Target, elongation factor P from Tieghemiomyces parasiticus: MASFFLTHFRRALAASPQPAPQTTPGLRLAQTLRTYRTASGSLRAGNVIEYASAPWVVVRRELGGTGRGVGLVKMELRNAVTGQKKVERCKSDTEFEVLHLKSRPHEFLYTVDSTLHLMNPASLEEIEISADMLSGGPDMAKLVQDGMTLQVQSLEDDVPLLVHLPKSATYTVANVTPKASRAKGANLCPAELDNGVKVTVPDFVHPGDQVVIDLETRKYIARA

Starting nanobody, numbered sequentially along the chain: QVQLVESGGGLVQAGGSLRLSCAASGFTFSTGVMAWYRQAPGKEREWVAAIDLSDGDTRYADSVKGRFTISRDNAKNTVYLQMNSLKPEDTAVYYCNVWGRLPDRGLSGYWGQGTQVTVSA

Folding the sequences together gives this model.
Amino acid sequence: MASFFLTHFRRALAASPQPAPQTTPGLRLAQTLRTYRTASGSLRAGNVIEYASAPWVVVRRELGGTGRGVGLVKMELRNAVTGQKKVERCKSDTEFEVLHLKSRPHEFLYTVDSTLHLMNPASLEEIEISADMLSGGPDMAKLVQDGMTLQVQSLEDDVPLLVHLPKSATYTVANVTPKASRAKGANLCPAELDNGVKVTVPDFVHPGDQVVIDLETRKYIARA
Amino acid sequence: QVQLVESGGGLVQAGGSLRLSCAASGFTFSTGVMAWYRQAPGKEREWVAAIDLSDGDTRYADSVKGRFTISRDNAKNTVYLQMNSLKPEDTAVYYCNVWGRLPDRGLSGYWGQGTQVTVSA
Repeated sequence: MASFFLTHFRRALAASPQPAPQTTPGLRLAQTLRTYRTASGSLRAGNVIEYASAPWVVVRRELGGTGRGVGLVKMELRNAVTGQKKVERCKSDTEFEVLHLKSRPHEFLYTVDSTLHLMNPASLEEIEISADMLSGGPDMAKLVQDGMTLQVQSLEDDVPLLVHLPKSATYTVANVTPKASRAKGANLCPAELDNGVKVTVPDFVHPGDQVVIDLETRKYIARA
Repeated sequence: QVQLVESGGGLVQAGGSLRLSCAASGFTFSTGVMAWYRQAPGKEREWVAAIDLSDGDTRYADSVKGRFTISRDNAKNTVYLQMNSLKPEDTAVYYCNVWGRLPDRGLSGYWGQGTQVTVSA
């Protein structure tokens, strides 16, 4: 572990007044982030970079250019603290500092409006997370289920920046739209899960069936 | 060195107001982000509000929208959190946080000591 600065946060004990911090008010050790440099052409969605003196999440990255010389990159960025969105265009060899993050499991409890309530199973402490922190965007909240374990990525001082759903989960199919028998392609049919999420499933899947879905791609993996 | 000092906490009745202050020293914030976080008993630290120091853009957690206002006084190097229509659920220790780049250190985060806000029913 790199040198770590002390935090004055205290974990509360139930129903009891919490002890005051032991340090002089206002004194803080600086917290230096661990980073590595990489070219913008090598960035991927989910990377967190230093940009404009703040941590920013790469939401999407597109390469372009003419095939001569250095290519171009278009990045869609989200400020990890404020949620502000921005589009940055640069050459593919432009370098950025990429932040190292910790990942800790949290159990999903419930959602109120756009706020997810999670619990750290080790400490039993709860946290509120905006759906905007979900990797893949706030619409991923529709895929979250009771008891699901989410991975909360944080800086070394436990500030949450990005939350991941599991790679896959099991859902119940509510509706399937049959395709015409001569439709081109695989035997895949549009379907709606009982949570309203739209996916495609093989034609042998019927309403009421349970299916395993890849949550990153929203593709059918298997019958449950 | 960079220091953040929170003040303005205290005991208030539900429906009341408080104004928290976060005074910074050892660092002048022309870019970066300042934010307020809070930690209630039995909860991990959670985000409340933030202001982008370069353009003044503000954001709020859903639980406080319309009730809390974050603002900044550049001359005093201070950020404020005006908290109105306080609820018992707002009871927590409130922490000021800043993200900024120092010339020889890269992106760094700084925290204050916290100030207690207690909202009675």

The site has two main regions. The binder's CDRs and nearby framework cover target Arg28 to Leu33, Glu50 to Pro55, Val81 to Gln84 and Leu155 to Val159. Binder framework residues Gly42 to Glu46 lie along the target strand from Glu125 to Glu128. All structures and binding changes here are computed, with none measured at the bench.

Within the binder, the D55V/R105S change is predicted to decrease affinity for the target. In the starting design, Asp55 of CDR2 hydrogen-bonds to target Gln84, and Arg105 of CDR3 only grazes target Ala30 and Thr32. Valine cannot make that side-chain bond, but the mutant has no reliable pose, and neither replacement can be singled out.

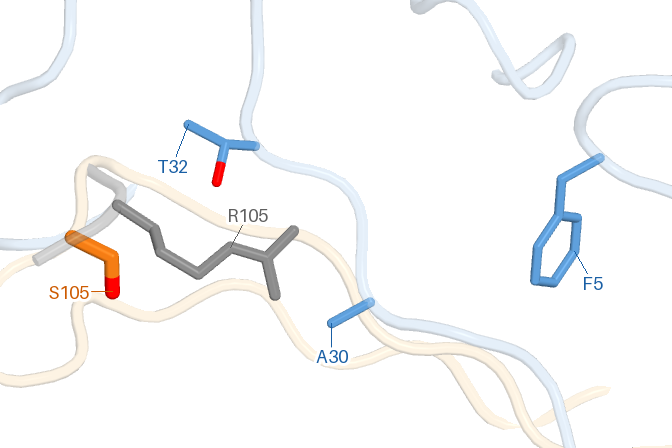
R105S near target Phe5, Ala30 and Thr32, with the old side chain gray, the new one orange and target residues blue. These views use one predicted model apiece and draw its polar contacts as dashes; the text counts only contacts that most of the models share.

The computed verdict on I51Y/D55Y is essentially unchanged binding. CDR2 position 51 skims target Thr82 with either side chain. Tyr55 gives up the bond to Gln84 and packs on target Ala52, Trp56 and Lys86. The pose shifts, adding CDR2 hydrogen bonds but losing framework contacts with target Glu126, so gains and losses may cancel. The starting design remains the running best.

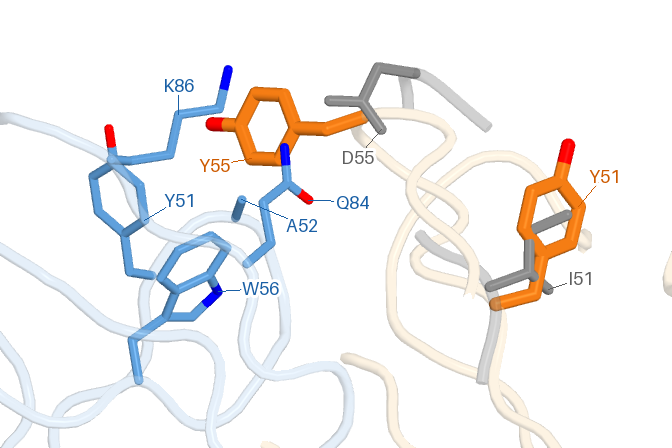
I51Y/D55Y with target Tyr51, Ala52, Trp56, Gln84 and Lys86.

The D57R form of the binder is expected to grip the target less tightly. Asp57 in CDR2 has only marginal contact with target Gln84, and the longer, oppositely charged arginine leaves the complex without a dependable pose. The contacts do not explain the loss, and the mutant is dropped.

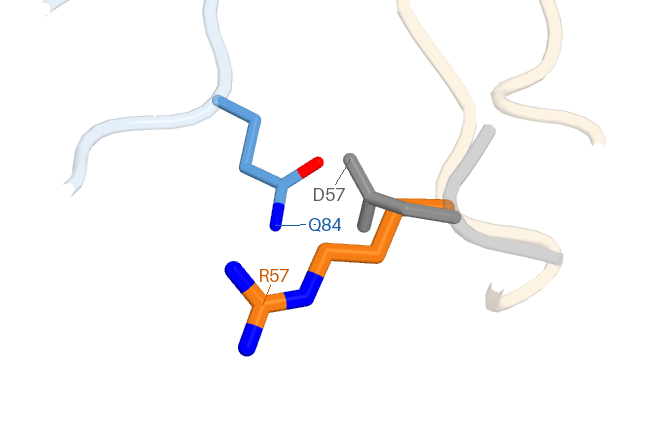
D57R beside target Gln84.

The G32N/V33Y change hurts predicted binding severely. In CDR1, Gly32 brushes target Ala52 and Ser53, while Val33 packs on target Val81 and Thr82. Both replacements add bulk and no convincing pose emerges. Crowding is a plausible cause, though it cannot be assigned to either position.

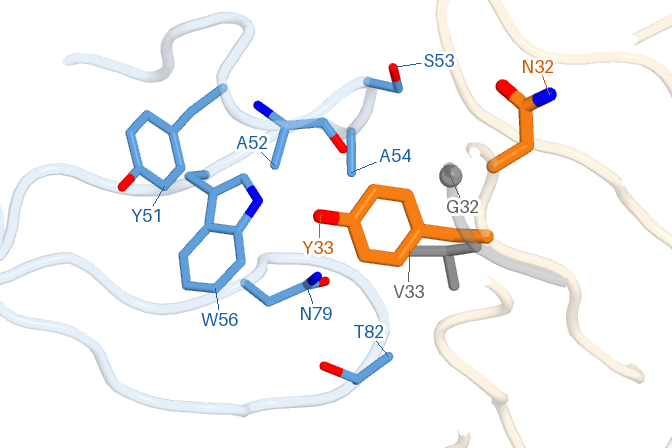
G32N/V33Y laid onto the earlier pose, with target Tyr51 to Ala54, Trp56, Asn79 and Thr82.

Relative to the running best, G109N yields a better predicted binder. Gly109 in CDR3 made a backbone hydrogen bond with target Gln31, whereas Asn109 only lightly touches target Gln31, Leu155 and Asp157. Elsewhere, binder Trp99 gains packing on target Leu99, binder Trp111 packs on Asp157, and binder Arg59 bonds to the Thr82 backbone, while binder Ala50 loses its packing. The benefit may therefore be indirect. G109N is carried forward.

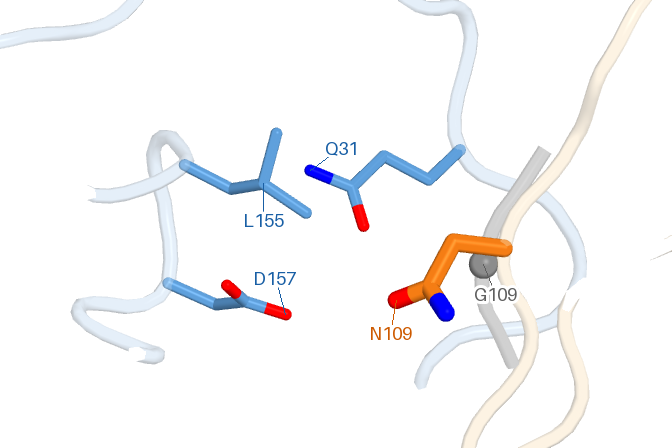
G109N with target Gln31, Leu155 and Asp157.

The R59E change decreases the binder's modelled affinity. Arg59 in CDR2 packed on target Thr82 and hydrogen-bonded to its backbone. Glutamate, shorter and unable to donate a hydrogen bond, scarcely reaches that residue, which probably contributes to the loss. The pose also shifts, breaking the salt bridge from binder Lys43 to target Glu128. Arginine stays.

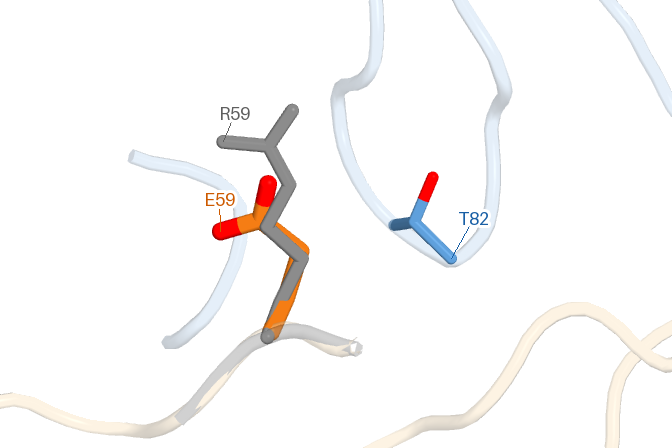
R59E at target Thr82, with the old binder laid onto the new pose.

For S108M, the predicted verdict is binding much as before. Ser108 in CDR3 grazes target Gln31 and Leu33, and methionine adds only a glancing contact with Ala30. The pose moves and sheds some contacts, including binder Leu107 on target Pro55. The extra length appears to find nothing to settle on, and serine is kept.

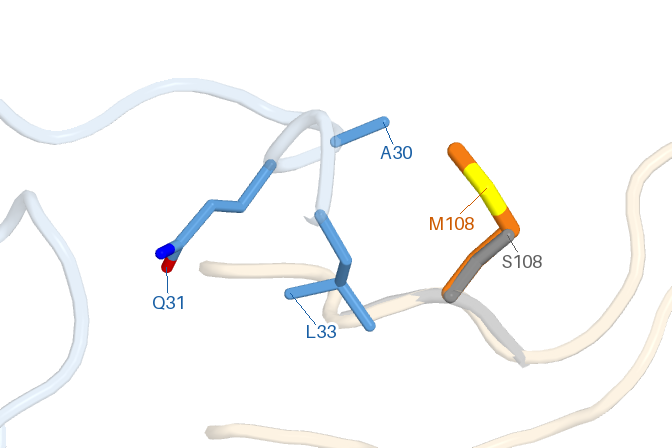
S108M with target Ala30, Gln31 and Leu33, the old binder laid onto the new pose.

The W99F form is predicted to grip the target more tightly. Trp99 in CDR3 packed on a hydrophobic patch of target Leu33, Pro55, Val81, Leu99 and Leu155. Phenylalanine keeps most of this, trading Val81 for target Ser53 and Ala54, which binder Leu107 relinquishes. Binder Arg59 also gains a salt bridge with target Asp132. The smaller, wholly nonpolar ring may sit more easily in the patch. W99F joins the running best.

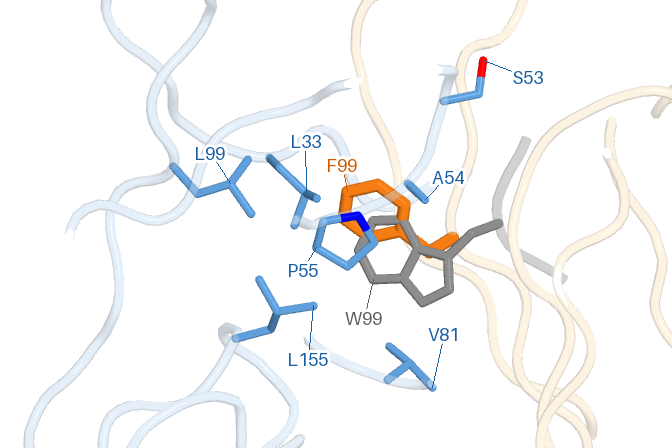
W99F among target Leu33, Ser53, Ala54, Pro55, Val81, Leu99 and Leu155.

The G100V change helps binding in the model. This CDR3 position hardly touches target Ser53 before or after. Its neighbour Phe99, however, moves off Ser53 and Ala54 onto target Val81 and Val159, and binder Val33 regains packing on target Thr82. Valine restricts the backbone far more than glycine does, so it may act by shaping the loop. It is retained.

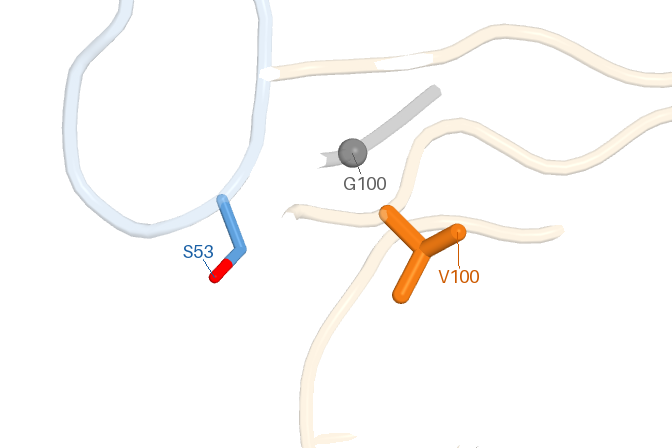
G100V beside target Ser53.

Against the running best, S108T gives a roughly equivalent binder in the prediction. Serine only skimmed target Gln31, Thr32 and Leu33, while threonine, with its extra methyl group, packs on Gln31 and Thr32. The closer contact brings no clear gain, and the running best is unchanged.

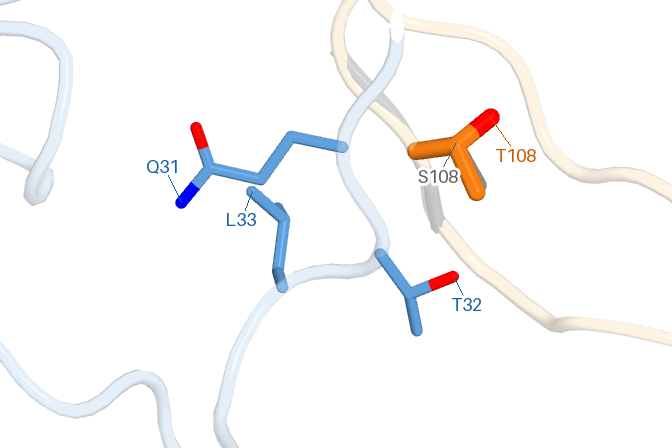
S108T with target Gln31, Thr32 and Leu33, the old binder laid onto the new pose.

Within the binder, S108H/Y110S does not appreciably alter computed affinity. Both CDR3 positions previously had only light contacts. His108 now packs on target Gln31 and bonds to its backbone, Ser110 bonds to the target Leu29 backbone, and binder Trp111 reaches target Asp158. These new polar contacts may merely replace bonds to water. Neither replacement is kept.

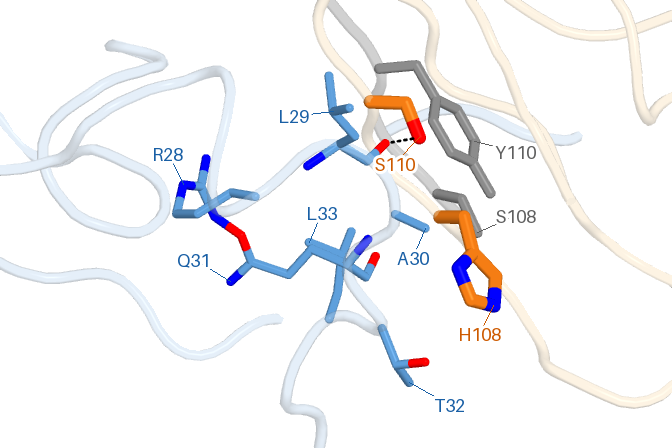
S108H/Y110S along target Arg28 to Leu33.

The modelled verdict on G32A is about the same binding. Gly32 brushed target Ser53, alanine makes no consistent target contact, and neighbouring Val33 loses its packing on target Thr82. A methyl group seems to be tolerated here, but the running best stands.

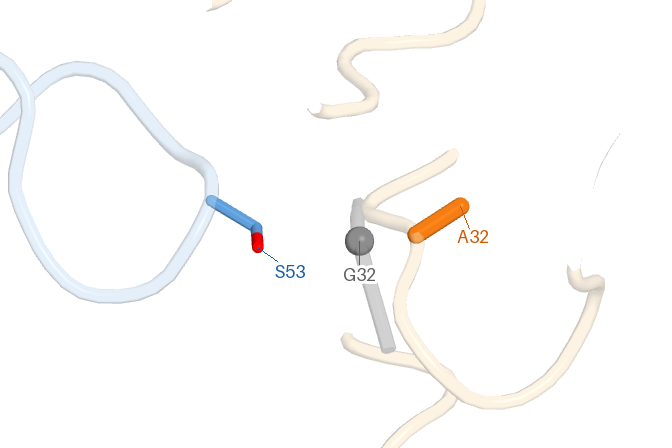
G32A near target Ser53.

The V33A form is expected to hold the target less tightly. Valine packed on target Val81 and Thr82, and alanine reaches only Val81. Binder Ala50 picks up Thr82, while binder Leu107 loses target Pro55. Valine probably fills this space better, although G32A lost the same Thr82 contact without penalty, so that contact is not the whole explanation. Val33 stays.

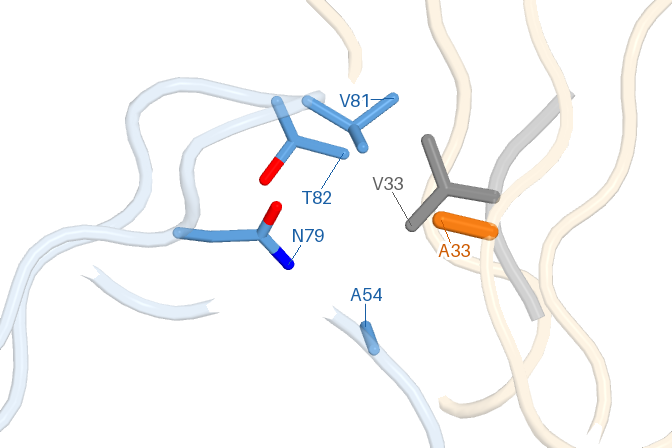
V33A with target Ala54, Asn79, Val81 and Thr82.

The G32A/S108T change is predicted to help binding. Ala32 again has no steady target contact, but Thr108 now packs on target Ala30, Gln31 and Thr32 and hydrogen-bonds to Thr32. Binder Arg45 and Asn109 gain bonds to target Asp157, and binder Trp111 pairs its backbone with target Leu29, while some packing by Phe99, Arg101 and Leu107 is lost. Each replacement was neutral alone, so the gain appears to need both, perhaps through a reseating of CDR3. Both are kept.

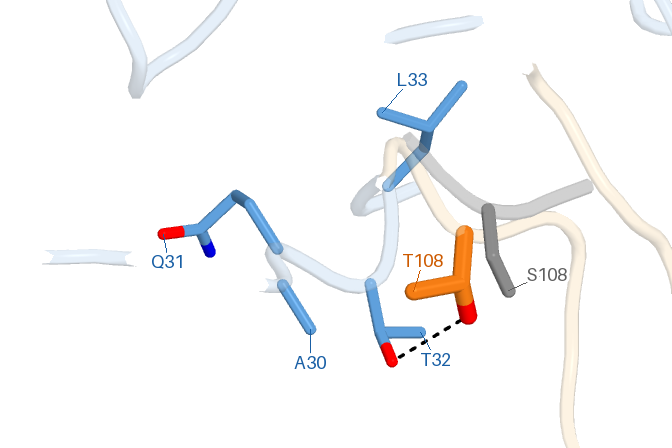
S108T with target Ala30, Gln31, Thr32 and Leu33.

The best design overall carries G32A/W99F/G100V/S108T/G109N. It has a confidently modelled interface and far better predicted binding than the start.

Final sequence: QVQLVESGGGLVQAGGSLRLSCAASGFTFSTAVMAWYRQAPGKEREWVAAIDLSDGDTRYADSVKGRFTISRDNAKNTVYLQMNSLKPEDTAVYYCNVFVRLPDRGLTNYWGQGTQVTVSA

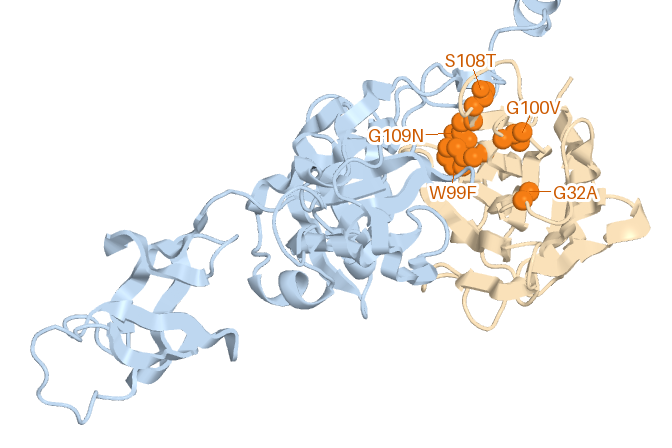
The final complex, with the target pale blue, the binder pale orange and side chains that differ from the start as orange spheres.

For this target, the predictions favor a binder that covers the hydrophobic patch at target Leu33, Pro55, Val81 and Leu155, with phenylalanine preferred to tryptophan at binder position 99 and valine to glycine at 100. They favor a CDR3 that runs along target Leu29 to Leu33 through backbone hydrogen bonds, with the small polar Asn109 reaching target Asp157 and Thr108 bonding to target Thr32, the threonine paying off when paired with binder Ala32. Target Val81 and Thr82 are best met by a medium-sized nonpolar valine at binder position 33, and target Thr82 and Asp132 by the long, positive Arg59.

The binder's framework contacts with target Glu126 and Glu128, the packing of its Leu107 and the salt bridge from its Arg101 to target Glu50 also carry the modelled interface, though no mutant replaces those binder residues. The predictions argue against glutamate at binder position 59, arginine at 57, alanine at 33, and the pairs G32N/V33Y and D55V/R105S. Larger side chains at 108 offer no predicted advantage.